# Side-chain mutations in a minibinder against a PaaI family thioesterase

Target, a PaaI family thioesterase from Vibrionaceae: MKKFGIRQKYMVGKSELEHFFETEFPQADFLIEHVSEEKVVIKKVINKQHVRPGNTISGPTLMEVADAALYVAVLSKSNLSKMALTSGININFLRKPEASQNIVAECSILKLSPKSAYGEVSIYSEESRVLVARATGTYIIPSVQ

Starting minibinder, 63 residues: SNHSFSFFDWAALRRLLRIEDELLDQVARGEARQVTRSFKASDGTFELTAMQDGTVEFRFQRN

Folding the sequences together gives this model.
């Protein structure tokens, strides 16, 4: 992490995020795969409740994963502001994801201020790396809570 | 739902599945080239658009 230019913003790493979810959201059912200044990567393991007839992963599952990825990225850049909440999200389903693969969401925060974050998420089938969905969203970061 | 403290819960997700199926059926029957449905959840609005080619777009906006 470079110190030149301006002070590097503090970010919360993978291990601390994992501990946060174990204590604050034990029902979270995704894995944090990677955390860096540039992106966060999470994985959703697919089981039968996520599958539509025809052996594809449902749209609502993809929406849930996109929101989770954004939230993890916001937590990382906001020093675990757990009261951050989605202001809005837009998602396009590009290809039908086969239920035989898990899905991986990669999220980057594109603009960050003390009160909000704007990010993008790309969702892939884990093995084939096919891009199945693309989302953008905004989180509100409350100053007190 | 307790899956997240952000915006999704299981009830909203189940309704989205039903709405998606209904809209895709409507465009498949030729009622329109695309159909949009909105529904209000407790703290925001979901909007789902289905198109005749099977494409689906989704938007959520918090109140």
């Amino acid at each position: 992490m470079k110190k030149f230019g301006i002070r590097q913003k503090y970010m919360v790493g993978k291990s601390e995020l994992e501990h946060f979810f174990e204590t604050e959201f034990p029902q979270a059912d995704f894995l944090i795969e990677h955390v860096s200044e540039e992106k966060v990567v999470i994985k959703k393991v697919i089981n039968k409740q996520h599958v539509r007839p025809g052996n594809t992963i449902s749209g609502p599952t993809l929406m849930e994963v996109a929101d989770a990825a954004l939230y993890v990225a916001v937590l990382s850049k906001s020093n675990l502001s757990k009261m951050a909440l989605t202001s809005g999200i837009n998602i396009n389903f590009l290809r039908k994801p086969e239920a035989s693969q898990n899905i991986v969401a990669e999220c980057s925060i594109l603009k960050l201020s003390p009160k909000s974050a704007y990010g993008e998420v790309s969702i892939y089938s884990e093995e084939s790396r096919v891009l199945v969905a693309r989302a953008t969203g905004t989180y509100i970061i409350p100053s007190v809570q | 739902s307790n899956h997240s403290f952000s915006f999704f819960d299981w009830a909203a997700l189940r309704r989205l599945l039903r709405i998606e199926d209904e809209l895709l059926d409507q465009v498949a029957r030729g009622e329109a080239r695309q159909v949009t449905r909105s529904f209000k959840a407790s703290d925001g609005t979901f909007e789902l658009t289905a198109m005749q080619d099977g494409t689906v777009e989704f938007r959520f906006q918090r109140n």

The target site combines a helical surface around Pro60 and Met63 with a strand running from Leu85 to Phe93. Binder strand 3 pairs with this strand through backbone hydrogen bonds. Binder helix 1 covers target Pro60 and forms salt bridges to target Arg52, while the binder's N-terminal loop contributes aromatic contacts. All structures and binding effects described here are computed rather than measured.

Each mutant is made from, and compared with, the current lead, initially the starting design. All mutations are in the binder.

(1) Ser4Arg leaves predicted affinity essentially unchanged. In the N-terminal loop, serine grazes target Asp67, and arginine only brushes target Phe25. Neither engages the target firmly, and serine stays.

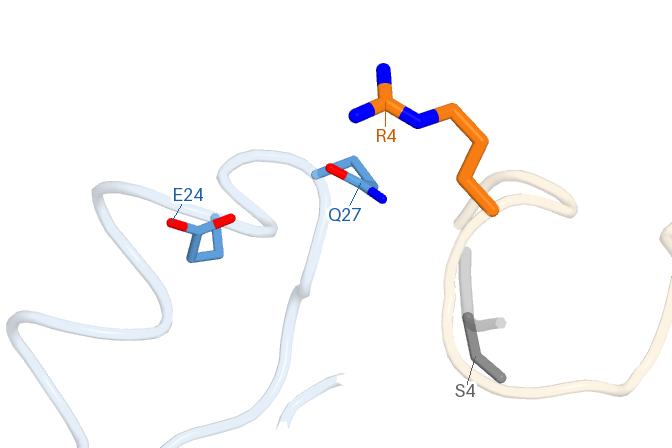
Ser4Arg near target Glu24 and Gln27, with the old binder overlaid on the new pose, the old side chain gray, the new one orange and target residues blue. In every panel, a dashed line is a polar contact in that particular model; only those that persist from model to model count as bonds in the text.

(2) Arg62Ser is predicted to diminish binding. This strand 3 arginine lies against target Leu85, Thr86 and Ser87 and hydrogen-bonds to the backbone of the latter two. The mutant cannot be placed reliably, but serine is probably too short to preserve this anchor.

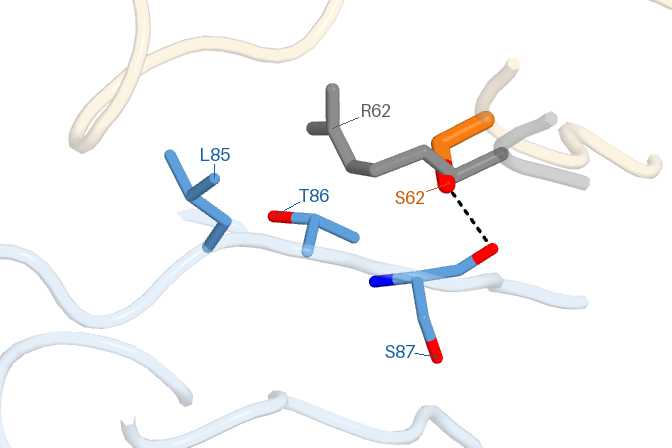
Arg62Ser beside target Leu85, Thr86 and Ser87.

(3) For Leu16Phe, the predicted effect is strongly negative. Leucine, in helix 1, makes only glancing contact with target Pro60, and the mutant's binding geometry is uncertain. A rigid aromatic ring may fit poorly between the helix and the target.

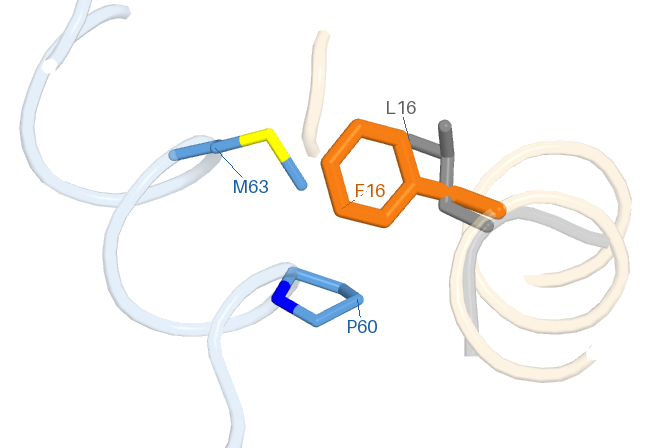
Leu16Phe overlaid on the earlier pose, with target Pro60 and Met63.

(4) Ser6Arg has no appreciable effect on predicted binding. A marginal contact from the loop to target Asp67 gives way to a salt bridge with target Glu64. The cost of desolvating and ordering arginine may offset the attraction, and the mutation is not kept.

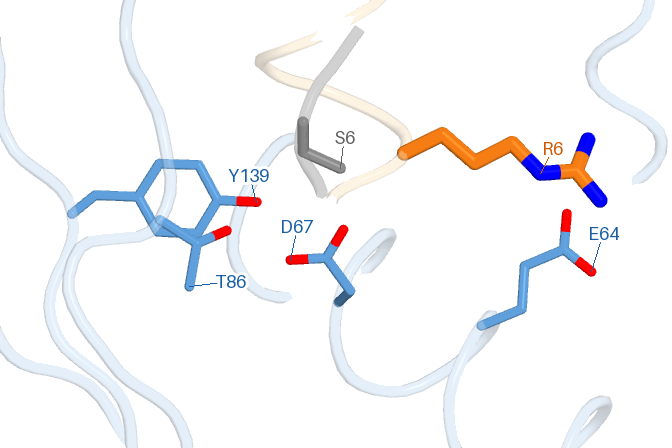
Ser6Arg with target Glu64, Asp67, Thr86 and Tyr139.

(5) With Glu20Lys and Asp21Ile together, predicted affinity decreases sharply. Both original helix 1 residues form salt bridges with target Arg52, and no dependable pose emerges for the mutant. Removing both acids and placing lysine near arginine plausibly spoils the charge match, although the two effects cannot be separated.

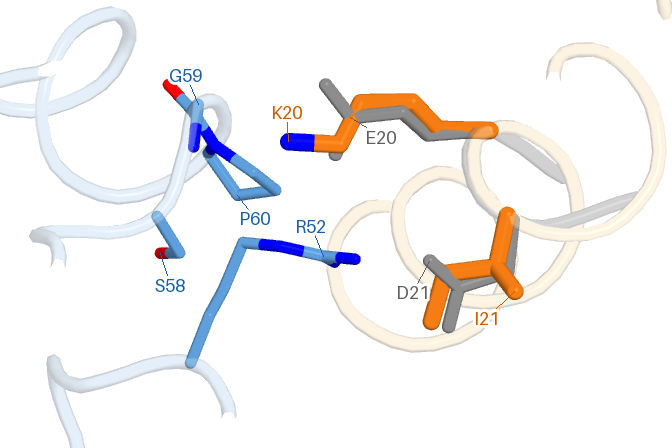
Glu20Lys and Asp21Ile overlaid on the earlier pose, with target Arg52, Ser58, Gly59 and Pro60.

(6) The pair Leu16Met and Phe46Tyr is predicted to boost binding greatly and gives the new current lead. Methionine, like leucine, only skims target Pro60. On strand 2, tyrosine rests against target Met63, where phenylalanine has no consistent contact. The binder also shifts: its Ser6 meets target Glu64, its Phe7 exchanges target Asp67 for Tyr71, and its Phe8 reaches that Asp67. This reseating may underlie the gain, which cannot be assigned to either mutation alone.

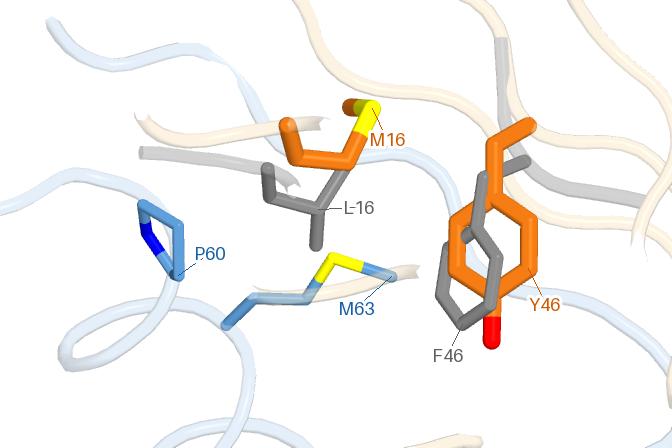
Leu16Met and Phe46Tyr with target Pro60 and Met63.

(7) Phe60Met is computed to be neutral, and phenylalanine stays. This strand 3 position loses its packing against target Met63 and Ile89 but retains the backbone hydrogen bond to Ile89. Strand pairing may matter more here than the ring.

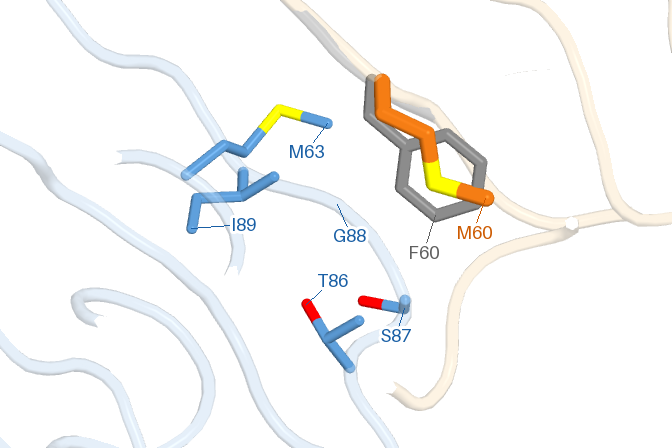
Phe60Met with target Met63 and Thr86 through Ile89.

(8) The Glu20Asp mutant is predicted to bind much worse. In the current lead, glutamate only lightly contacts target Gly59 and Pro60, and the shorter aspartate has no stable partner. The pose moves, separating binder Phe5 from target Tyr71 and binder Ser6 from target Glu64. Since charge is conserved, reduced reach or aspartate's lower helix propensity may be responsible.

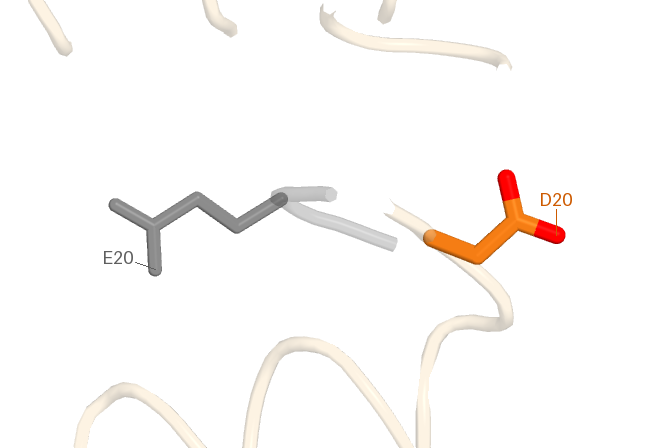
Glu20Asp, with the old binder overlaid on the new pose.

(9) Predicted affinity holds steady with Asn2Ser, which is not carried forward. Asparagine, near the N-terminus, touches target Gln49, whereas serine makes no lasting contact. This peripheral interaction appears dispensable.

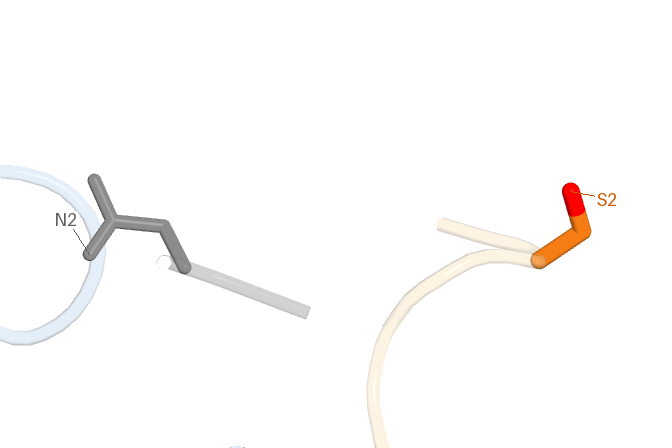
Asn2Ser, with the old binder superimposed on the new pose.

(10) Phe8Tyr is computed to be highly unfavorable. The loop phenylalanine nestles among target Met63, Glu64, Asp67 and Ile89. Tyrosine gains a hydrogen bond to Asp67 but loses the Glu64 and Ile89 contacts. Binder Ser6 also loses its hydrogen bond to target Glu64, and binder Tyr46 leaves target Met63. Accommodating the hydroxyl seems to cost more than the new bond returns.

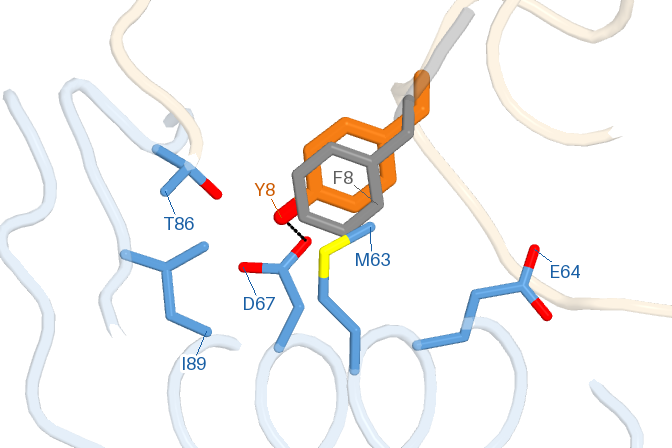
Phe8Tyr among target Met63, Glu64, Asp67, Thr86 and Ile89.

(11) Predicted affinity increases with Arg59Asn, and this mutant becomes the current lead. Both side chains contact target Asn90 from strand 3, but asparagine adds a hydrogen bond. Binder Leu13 gains contact with target Met63, while binder Tyr46 loses it and binder Phe58 withdraws from target Gly59 and Pro60. A short amide probably suits the neighboring amide better than a long, charged side chain does.

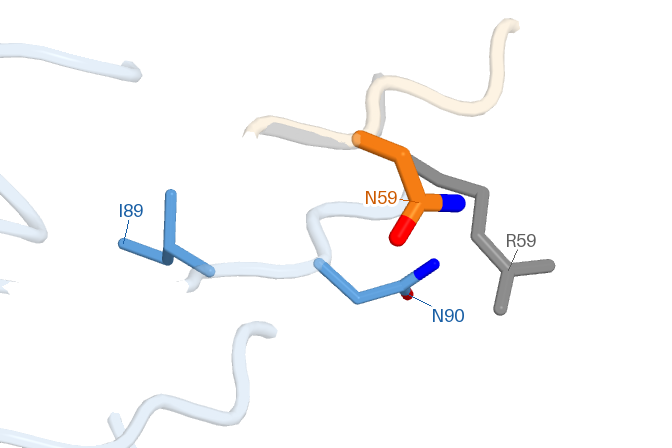
Arg59Asn beside target Ile89 and Asn90.

(12) Arg62Ile is predicted to diminish binding severely. Isoleucine preserves packing with target Leu85 and Ser87 and backbone pairing with Ser87, but loses the hydrogen bond to the target Thr86 backbone. The bonds from binder Ser6 to target Glu64 and from binder Asn59 to target Asn90 also disappear. Together with Arg62Ser, this suggests that arginine's long reach and polar tip both matter.

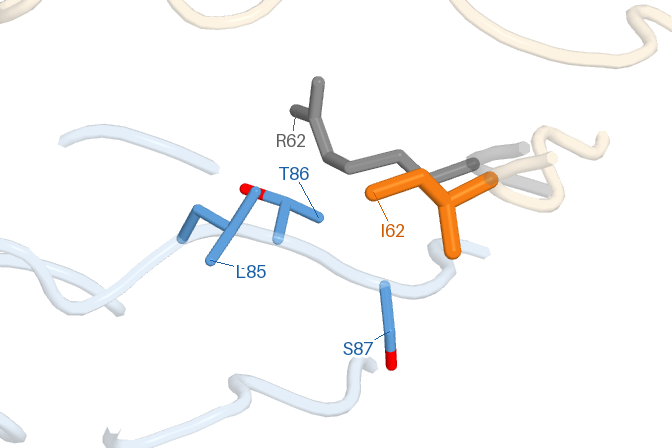
Arg62Ile beside target Leu85, Thr86 and Ser87.

(13) The predicted effect of combining Val56Trp and Phe60Leu is negative. These strand 3 positions keep their packing and backbone bonds with target Phe93 and Ile89, respectively. Binder Glu20 gains a salt bridge to target Arg52, and binder Glu57 touches target Asn90, but binder Asn59 loses its hold on Asn90. That loss may contribute, though neither mutation is tested alone.

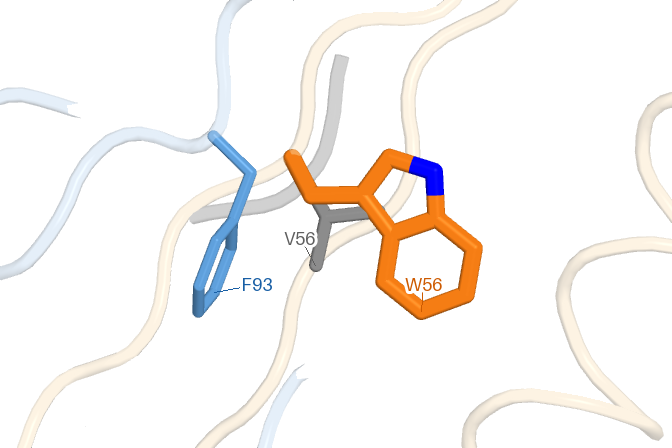
Val56Trp beside target Phe93.

(14) The double mutant Leu13Gly and Asp21Met is predicted to bind worse. In helix 1, leucine's packing against target Met63 and Glu64 shrinks to a faint Met63 contact, and methionine cannot retain aspartate's salt bridge to target Arg52. Binder Glu20 takes up that bridge, but the N-terminal loop sheds contacts. Lost packing, lost charge and helix destabilization by glycine are all possible causes.

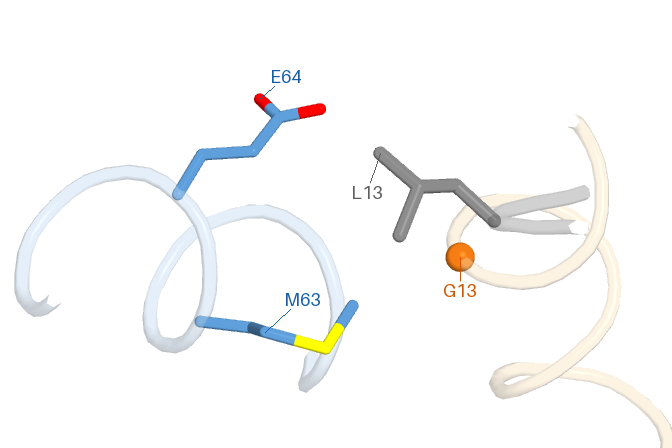
Leu13Gly near target Met63 and Glu64.

(15) Phe58Val is computed to be favorable and is carried into the current lead. On strand 3, valine maintains the contacts with target Met63, Ile91 and Phe93 and the backbone bond to Ile91. Binder Met16 and Glu20 now reach target Phe93, and binder Tyr46 regains target Met63 as binder Leu13 loses it. The smaller, strand-favoring residue may let its neighbors settle closer.

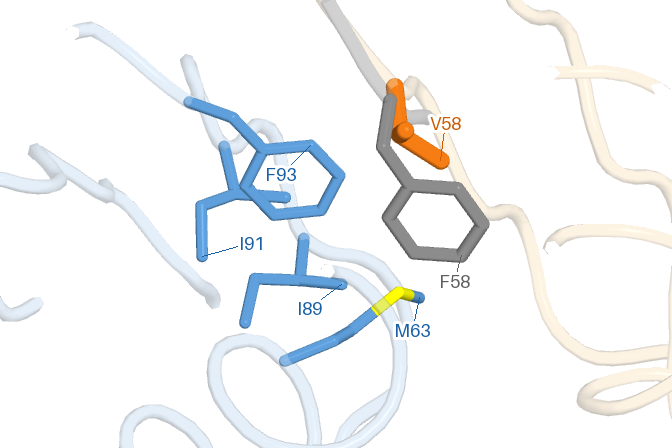
Phe58Val among target Met63, Ile89, Ile91 and Phe93.

(16) With Met16Glu, predicted affinity decreases steeply. Methionine lies against target Pro60, Met63 and Phe93, whereas glutamate makes no persistent contact. Binder Trp10 and Arg14 move onto target Pro60, but binder Ser6 and Phe7 lose target Glu64 and Tyr71, respectively. The likely cause is the cost of burying a charge in this nonpolar patch.

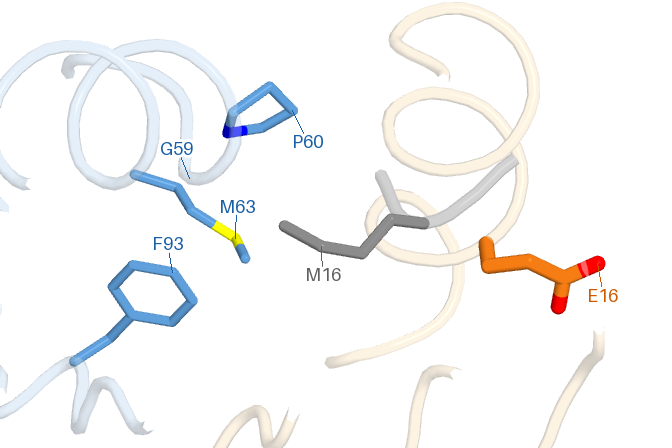
Met16Glu with target Gly59, Pro60, Met63 and Phe93.

The best design overall is mutant 15, which carries Leu16Met, Phe46Tyr, Phe58Val and Arg59Asn. Its interface is confidently modelled, and it is predicted to bind far better than the starting design.

Final sequence: SNHSFSFFDWAALRRMLRIEDELLDQVARGEARQVTRSFKASDGTYELTAMQDGTVEVNFQRN

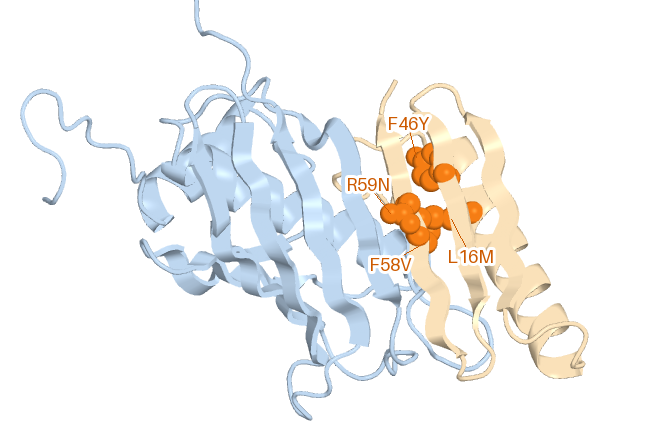
The final complex, with the target pale blue, the binder pale orange and side chains that differ from the start as orange spheres.

Along the target strand from Ser87 to Phe93, the predictions favor backbone pairing through binder positions 56, 58, 60 and 62. The preferred side chains are a compact hydrophobe at 58, asparagine at 59 to meet target Asn90, and arginine at 62 to reach the target Thr86 backbone. Position 60 accepts phenylalanine or methionine.

Around target Pro60 and Met63, they favor binder Leu13 and the combination of a flexible, nonpolar Met16 with Tyr46. Binder Glu20 is best retained, and binder Asp21 supplies the charge partner for target Arg52. In the binder's loop, Phe5, Phe7 and Phe8 provide aromatic packing, while Ser6 makes a hydrogen bond to target Glu64 that several unfavorable mutants lose.

The predictions disfavor phenylalanine or glutamate at binder position 16, a ring hydroxyl at 8, a shorter acid at 20, joint removal of the acids at 20 and 21, and serine or isoleucine at 62. An added polar bond does not by itself raise predicted affinity, so each is best judged alongside its effect on the rest of the interface.